Designing a minibinder against a bacterial SpoVT-AbrB domain-containing protein

Target sequence: MYNFQKGGTMVKGYKNKGNVYIPVEIAEGLFSNEYAVTIELADGTYISLYANKNLVNDFDGQYFLKVALVKDTEKRVLLPSEAFETSTRWATVSNLKFA

Starting binder sequence: MEAAFLFFNFIKSANSKDKKKKTVLERLIKIAKKQKEKNGHKPSYRTLYRIFRRAIRAFLGEEGDEEFLEELVEILAEEIEELLD

Computed backbone of the complex, before any changes:
């Protein structure tokens, strides 16, 4: 299928920023190239997903997951895969890190 | 039918000499336990399904349709839920 939905929803709200990251806890995933990452949402609940290790960085001894920023004013991000709990790649978080 | 029985044996043999199966099961249980710890309750069957689905599909290869896979994961989820107690 083609990406018509993305053409109308591309991330236009970000500006002059490097990569966008959110804080995560990591654990071993199912495969050697991935983690199972856990994210705290803005409402204080937790979700998890599998993510490639190359999307996870250690900044100052804390782990962060690279994500796409969708709506800066609401801190809504697009995750690299669907969360186990929600079946969606969308998440609203409290903290963003720009690097 | 036969695949379902073999998959139950995969789970039950996790304490066997098959290191690959044991490692996968241990990782799946750890992921589920972390969700229980963080959220203060056992994961739902849907959440367990999503945690385990990729492992079960990898074990089955291309055999079985999605409905068959869902049935196996449902049975597995009941077994894993007892282990989370």

Nothing here rests on binding measurements: every structure and outcome is a computed prediction.

Q: What does F59L, in the binder's helix 3, do to the starting design?

A: It is predicted to weaken binding. Phe59 has no steady target contact, yet with leucine the binder cannot be placed reliably. The contacts do not explain this, though the ring may support the binder's own fold.

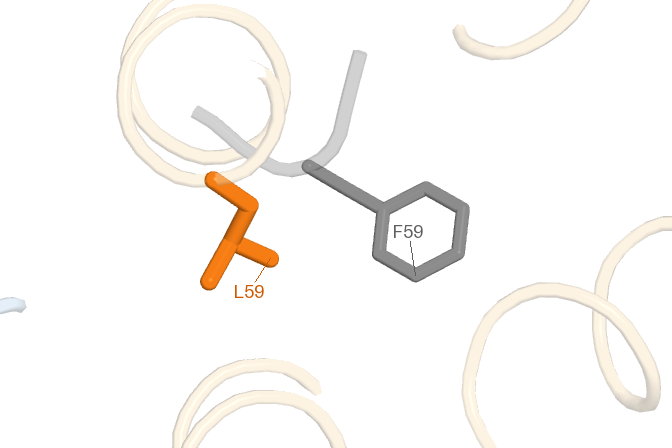
F59L is shown with no target residue near enough to draw; close-ups use gray for old side chains, orange for new and blue for the target. Each close-up shows one of several predicted models, with close polar atoms joined by dashes; a bond that most other predictions lack is treated as absent in the text.

Q: How do R27K, L28K and N39P, all in helix 2, fare?

A: They give a predicted loss, with no dependable pose. In the baseline, Arg27 touches target Glu28 and hydrogen-bonds to the Gly29 backbone, Leu28 rests on target Leu30, and Asn39 hydrogen-bonds to the target's Tyr46 backbone. Burying charge or distorting the helix with proline could each contribute.

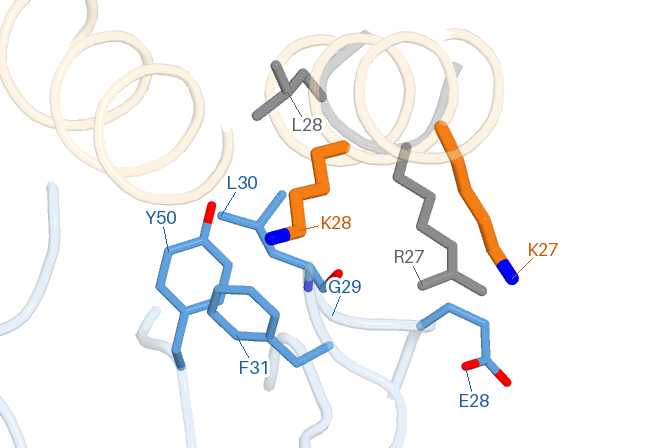
R27K and L28K are overlaid on the earlier pose near target Glu28, Gly29 and Leu30.

Q: What about Q35S in helix 2?

A: This is predicted to strengthen binding greatly, and it becomes the baseline. Gln35 hydrogen-bonds to target Ser48 and Glu85, while serine keeps only the Glu85 bond. Binder Asn39 now also leans on target Tyr46. Glutamine may fit awkwardly here, though the contacts hardly account for so large a gain.

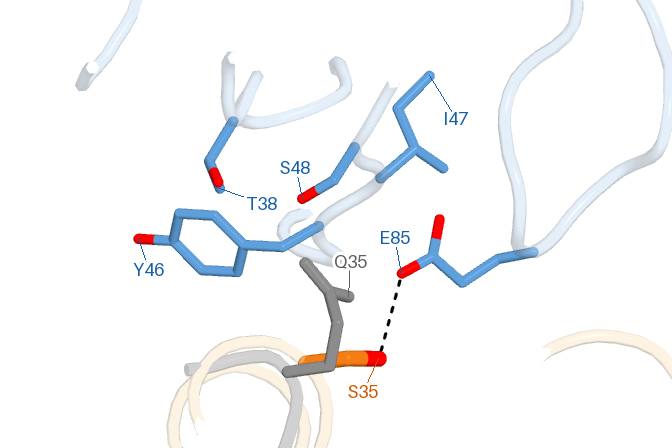
Q35S is shown with target Tyr46, Ser48 and Glu85.

Q: What comes of R27K and I31L in helix 2 with I51V in helix 3?

A: A large predicted loss, and the docking becomes uncertain. Baseline Arg27 forms a salt bridge with target Glu28. Ile31 sits against target Ala36, Tyr50 and Phe84, while Ile51 touches Phe84 and hydrogen-bonds through its backbone to Tyr50. All three changes are conservative, and none can be singled out.

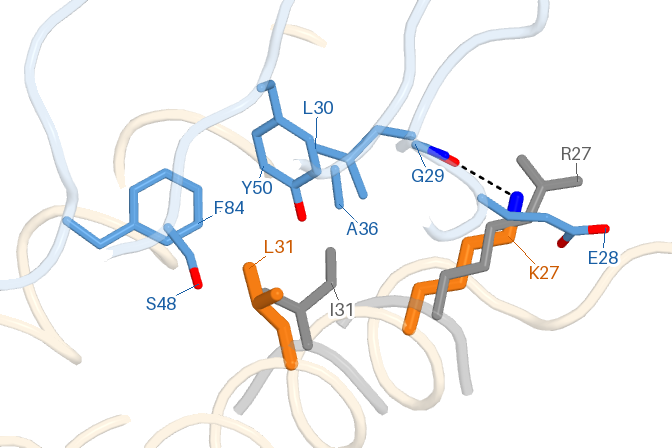
I31L and R27K appear with target Glu28, Ala36, Tyr50 and Phe84.

Q: Suppose the changes are V24I and R27A in helix 2 and I51K in helix 3?

A: They are predicted to diminish binding sharply, leaving no reliable pose. Val24 only grazes target Leu30. Alanine cannot replace Arg27's salt bridge to target Glu28, and lysine puts a charge where Ile51 meets target Phe84, so either may be costly.

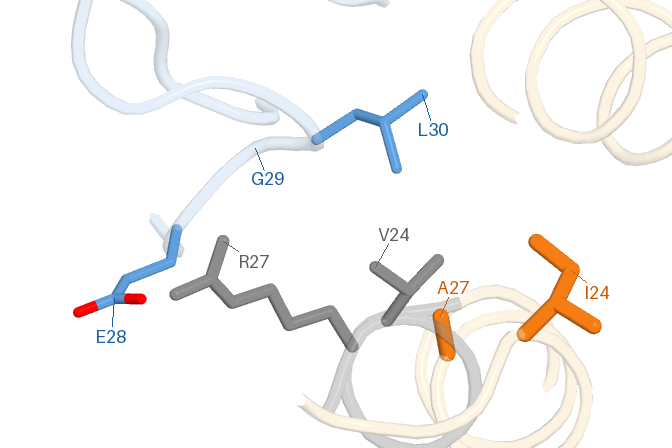
R27A and V24I are superimposed on the earlier pose beside target Glu28, Gly29 and Leu30.

Q: How does I31L in helix 2 do alongside R54Y and A58K in helix 3?

A: The variant is a predicted gain and becomes the baseline. Leu31 keeps target Tyr50 and Phe84 but leaves Ala36. Arg54 lies against target Leu30, Phe31 and Tyr50, with a salt bridge to Glu34. Tyrosine trades Phe31 for Phe84 and hydrogen-bonds to Glu34 instead.

Lys58 reaches target Phe31 where alanine had no steady contact, and binder Phe59 joins it, although Ile51 loses its backbone bond. Fuller coverage of the hydrophobic surface may be what helps, but the changes share the credit.

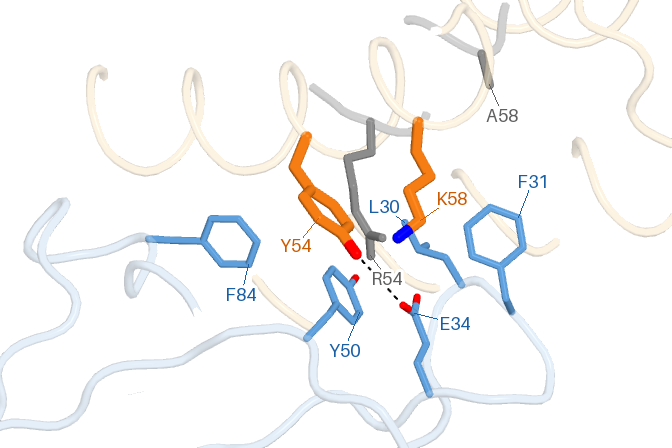
R54Y and A58K are drawn with target Leu30, Phe31, Glu34, Tyr50 and Phe84.

Q: What is the effect of K34F in helix 2?

A: Binding is predicted to weaken. Lys34 forms a salt bridge with target Glu25 and touches Thr38. Phenylalanine touches both but cannot pair with the charge. Binder Lys58 gains a salt bridge to target Glu34, which apparently does not compensate.

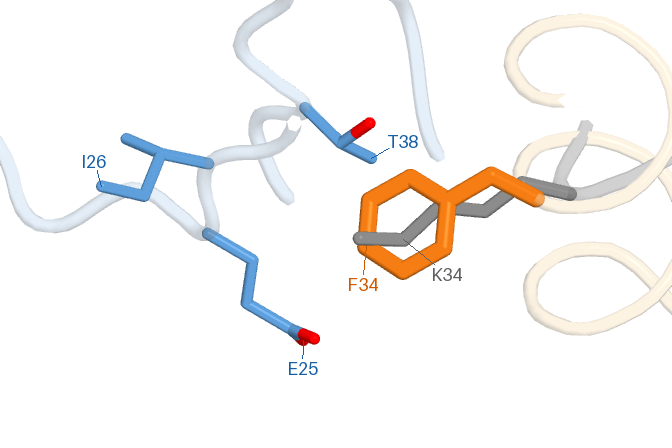
K34F is shown beside target Glu25, Ile26 and Thr38.

Q: What if helix 3 takes T47Y, R50T, Y54E and K58W?

A: The predicted loss is large, and no trustworthy complex emerges. In the baseline, Thr47 touches target Phe84 and Glu85, and Arg50 hydrogen-bonds to their backbones while lying against Phe84 and Ser87. Threonine is probably too short to do Arg50's job. Glutamate in place of Tyr54 could repel target Glu34, and tryptophan adds bulk where Lys58 meets target Phe31.

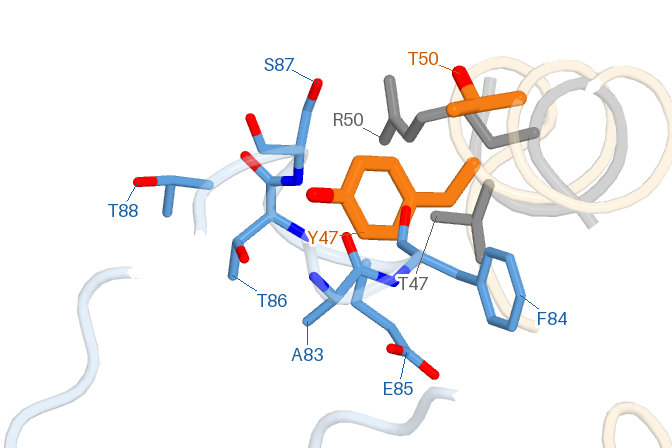
T47Y and R50T are overlaid on the earlier pose near target Phe84, Glu85 and Ser87.

Q: And R27F, L28G, K38I and N39L in helix 2?

A: These are predicted to weaken binding severely, with the binder's placement left uncertain. They remove side chains that form salt bridges (Arg27 to target Glu28, Lys38 to target Glu25) and a hydrogen bond (Asn39 to the target's Tyr46 backbone). Glycine also gives up Leu28's packing on target Leu30 and Tyr50, and may loosen the helix.

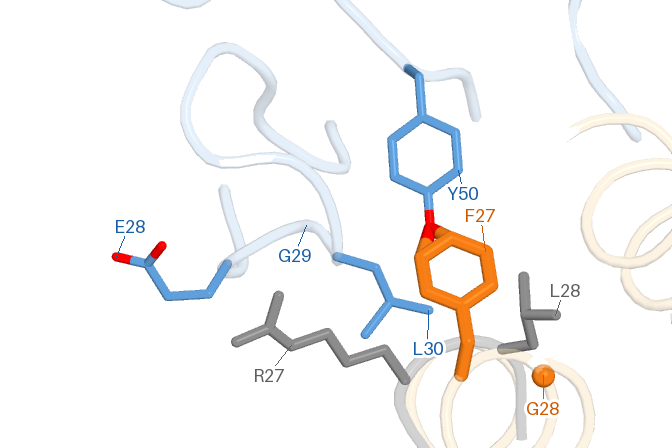
R27F and L28G appear with target Glu28, Gly29, Leu30 and Tyr50.

Q: How do R27K and L28F in helix 2 combine with Y54F and A55S in helix 3?

A: They are predicted to diminish binding greatly. Lys27 keeps the bond to target Gly29 and touches Leu30, but loses Glu28. Phe28 retains target Leu30 and leaves Tyr50. Phe54 loses target Leu30 and, lacking a hydroxyl, the Glu34 hydrogen bond.

Ser55 presses closer to target Leu30 than alanine did and bonds to Tyr50, while binder Lys58 pairs with target Glu34. These additions seem not to offset the lost contacts.

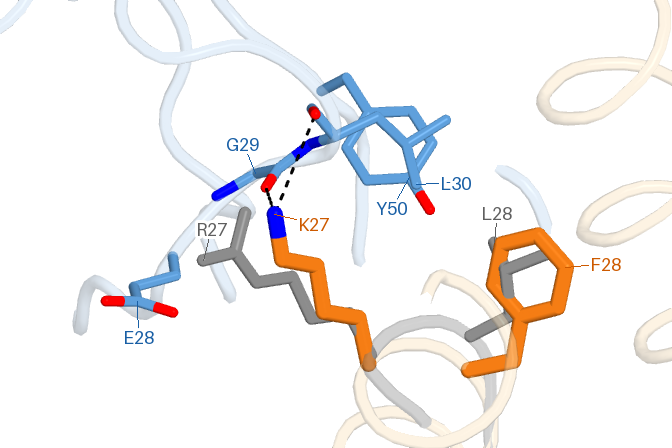
R27K and L28F are drawn against target Glu28, Gly29, Leu30 and Tyr50.

Q: What does Y54I do on its own in helix 3?

A: It brings a large predicted loss and no dependable pose. Tyr54 spans target Leu30, Tyr50 and Phe84 while hydrogen-bonding to Glu34. Isoleucine is shorter and has no polar tip, suggesting that hydrophobicity alone is insufficient here.

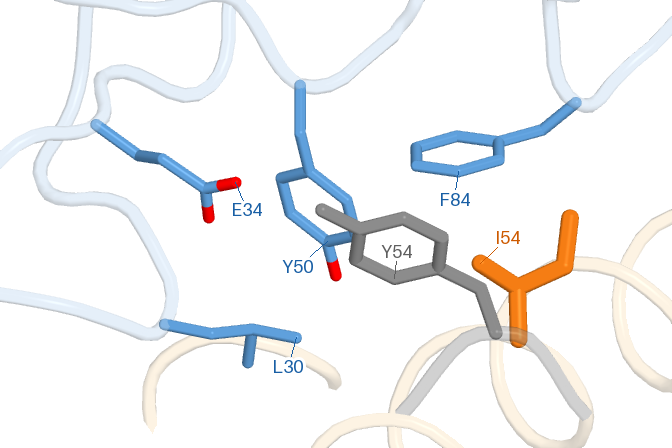
Y54I is shown among target Leu30, Glu34, Tyr50 and Phe84.

Q: What follows from V24L, R27L and K38G in helix 2, plus Y54F in helix 3?

A: Binding is predicted to weaken greatly, and the binder has no well-defined position. Val24 has only a glancing contact with target Leu30. The other changes remove the groups that engage target Glu28, Glu25 and Glu34, respectively, a plausible combined cause.

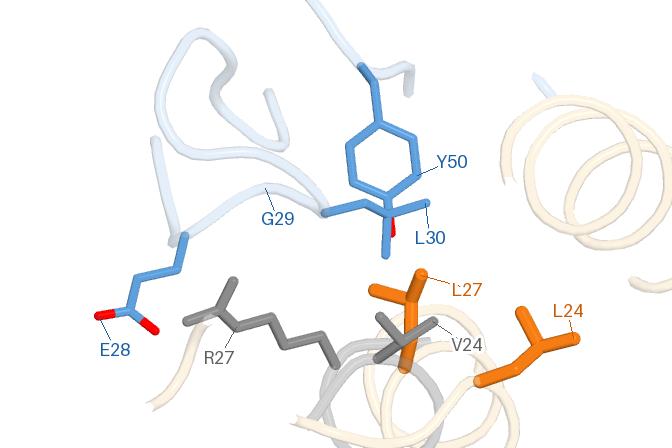
R27L and V24L are superimposed on the earlier pose near target Glu28, Gly29 and Leu30.

Q: What about L31M and N39Y in helix 2 with R50L in helix 3?

A: The result is a steep predicted loss, without a reliable complex. Methionine alters Leu31's fit against target Tyr50 and Phe84, and tyrosine may crowd Asn39's place beside target Tyr46. Leucine cannot reproduce Arg50's side-chain hydrogen bonding at the target's Phe84 loop.

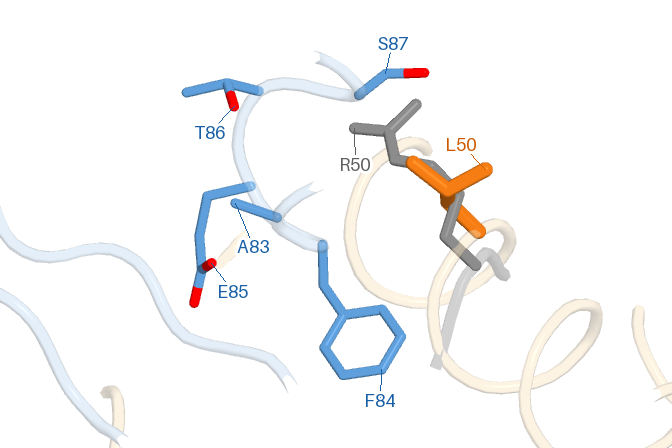
R50L is overlaid on the earlier pose with target Phe84, Glu85 and Ser87.

Q: How do K30A and S35M in helix 2, I51V in helix 3 and F68V in helix 4 fare?

A: Together they are predicted to boost binding, and all enter the baseline. Met35 exchanges serine's hydrogen bond to target Glu85 for packing on Phe84, which Val51 still touches. Binder positions 30 and 68 make no steady contact before or after, while Arg27 and Phe59 gain contact with target Leu30.

The added packing may explain the gain, though no change is isolated. Since I31L and I51V are now both accepted, their earlier loss may reflect R27K or the surrounding sequence.

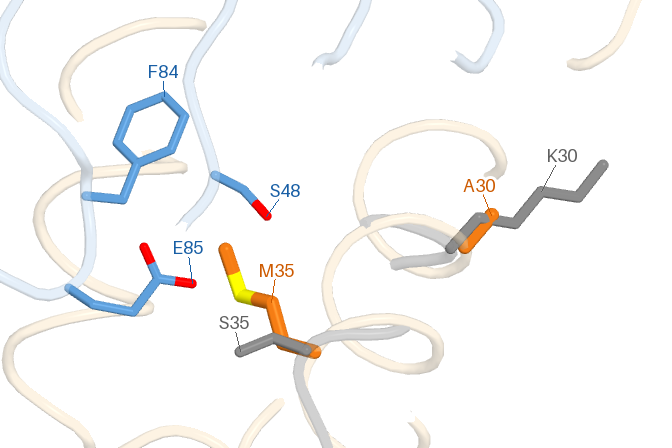
S35M and K30A are shown with target Ser48, Phe84 and Glu85.

Q: What happens with L31A and K38E in helix 2 and R50K in helix 3?

A: The variant is predicted to diminish binding sharply and cannot be docked with confidence. Alanine likely leaves a gap by target Tyr50 and Phe84, and glutamate turns Lys38's attraction to target Glu25 into possible repulsion. Lysine keeps Arg50's charge but may miss the target's Phe84 backbone.

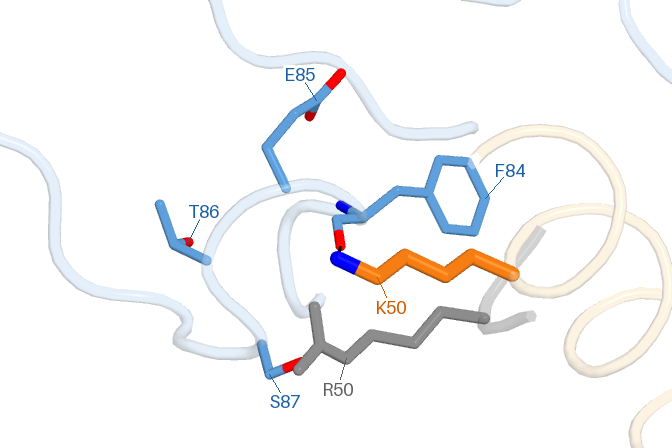
R50K appears beside target Phe84, Glu85, Thr86 and Ser87.

Q: What does T47A do in helix 3?

A: It gives a predicted loss. Thr47 touches target Phe84 and Glu85, whereas alanine reaches only Glu85. Binder Met35 also shifts from Phe84 to Glu85, and Phe59 leaves target Leu30, so threonine may help hold the wider packing in place.

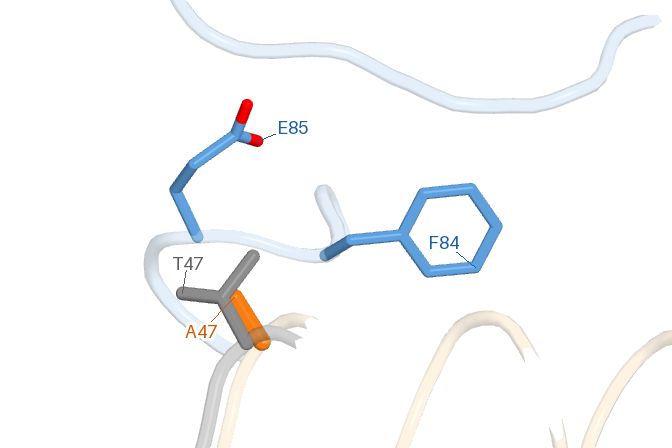
T47A is drawn with target Phe84 and Glu85.

The best design carries K30A, I31L, Q35M, I51V, R54Y, A58K and F68V. It has a confidently modelled interface and a large predicted gain over the start.

Final binder sequence: MEAAFLFFNFIKSANSKDKKKKTVLERLIALAKKMKEKNGHKPSYRTLYRVFRYAIRKFLGEEGDEEVLEELVEILAEEIEELLD

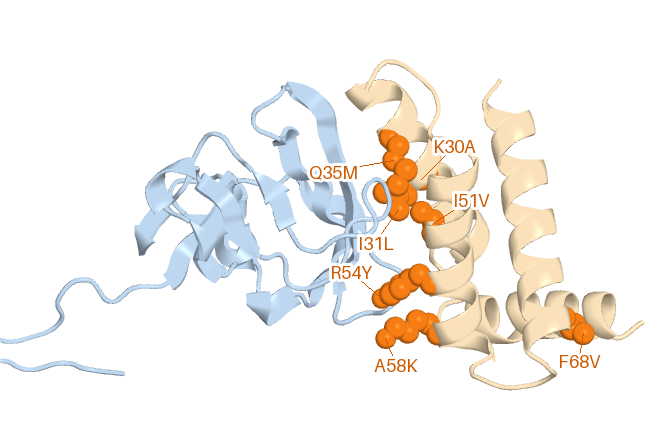
The final complex shows the target in pale blue, the binder in pale orange and side chains that differ from the start as orange spheres.

The predictions favor covering the target's Leu30, Phe31, Tyr50 and Phe84 with the hydrophobic side chains of binder Leu28, Leu31, Met35, Val51 and Phe59, helped by Thr47 and Lys58. At binder position 54 they favor tyrosine, whose ring packs while its hydroxyl reaches target Glu34.

Around this patch they favor positive partners for the target's acids: Arg27 for Glu28, and Lys34 and Lys38 for Glu25. Binder Asn39 and Arg50 supply hydrogen bonds to the target backbone at Tyr46 and Phe84. Support for Arg27, Lys38, Asn39 and Arg50 comes only from contacts and combined changes, so it is less direct.

Single changes argue against glutamine rather than serine at binder position 35, and against replacing Lys34 with phenylalanine, Tyr54 with isoleucine, Thr47 with alanine or Phe59 with leucine. More broadly, the predictions disfavor giving up polar anchors for extra hydrophobic bulk.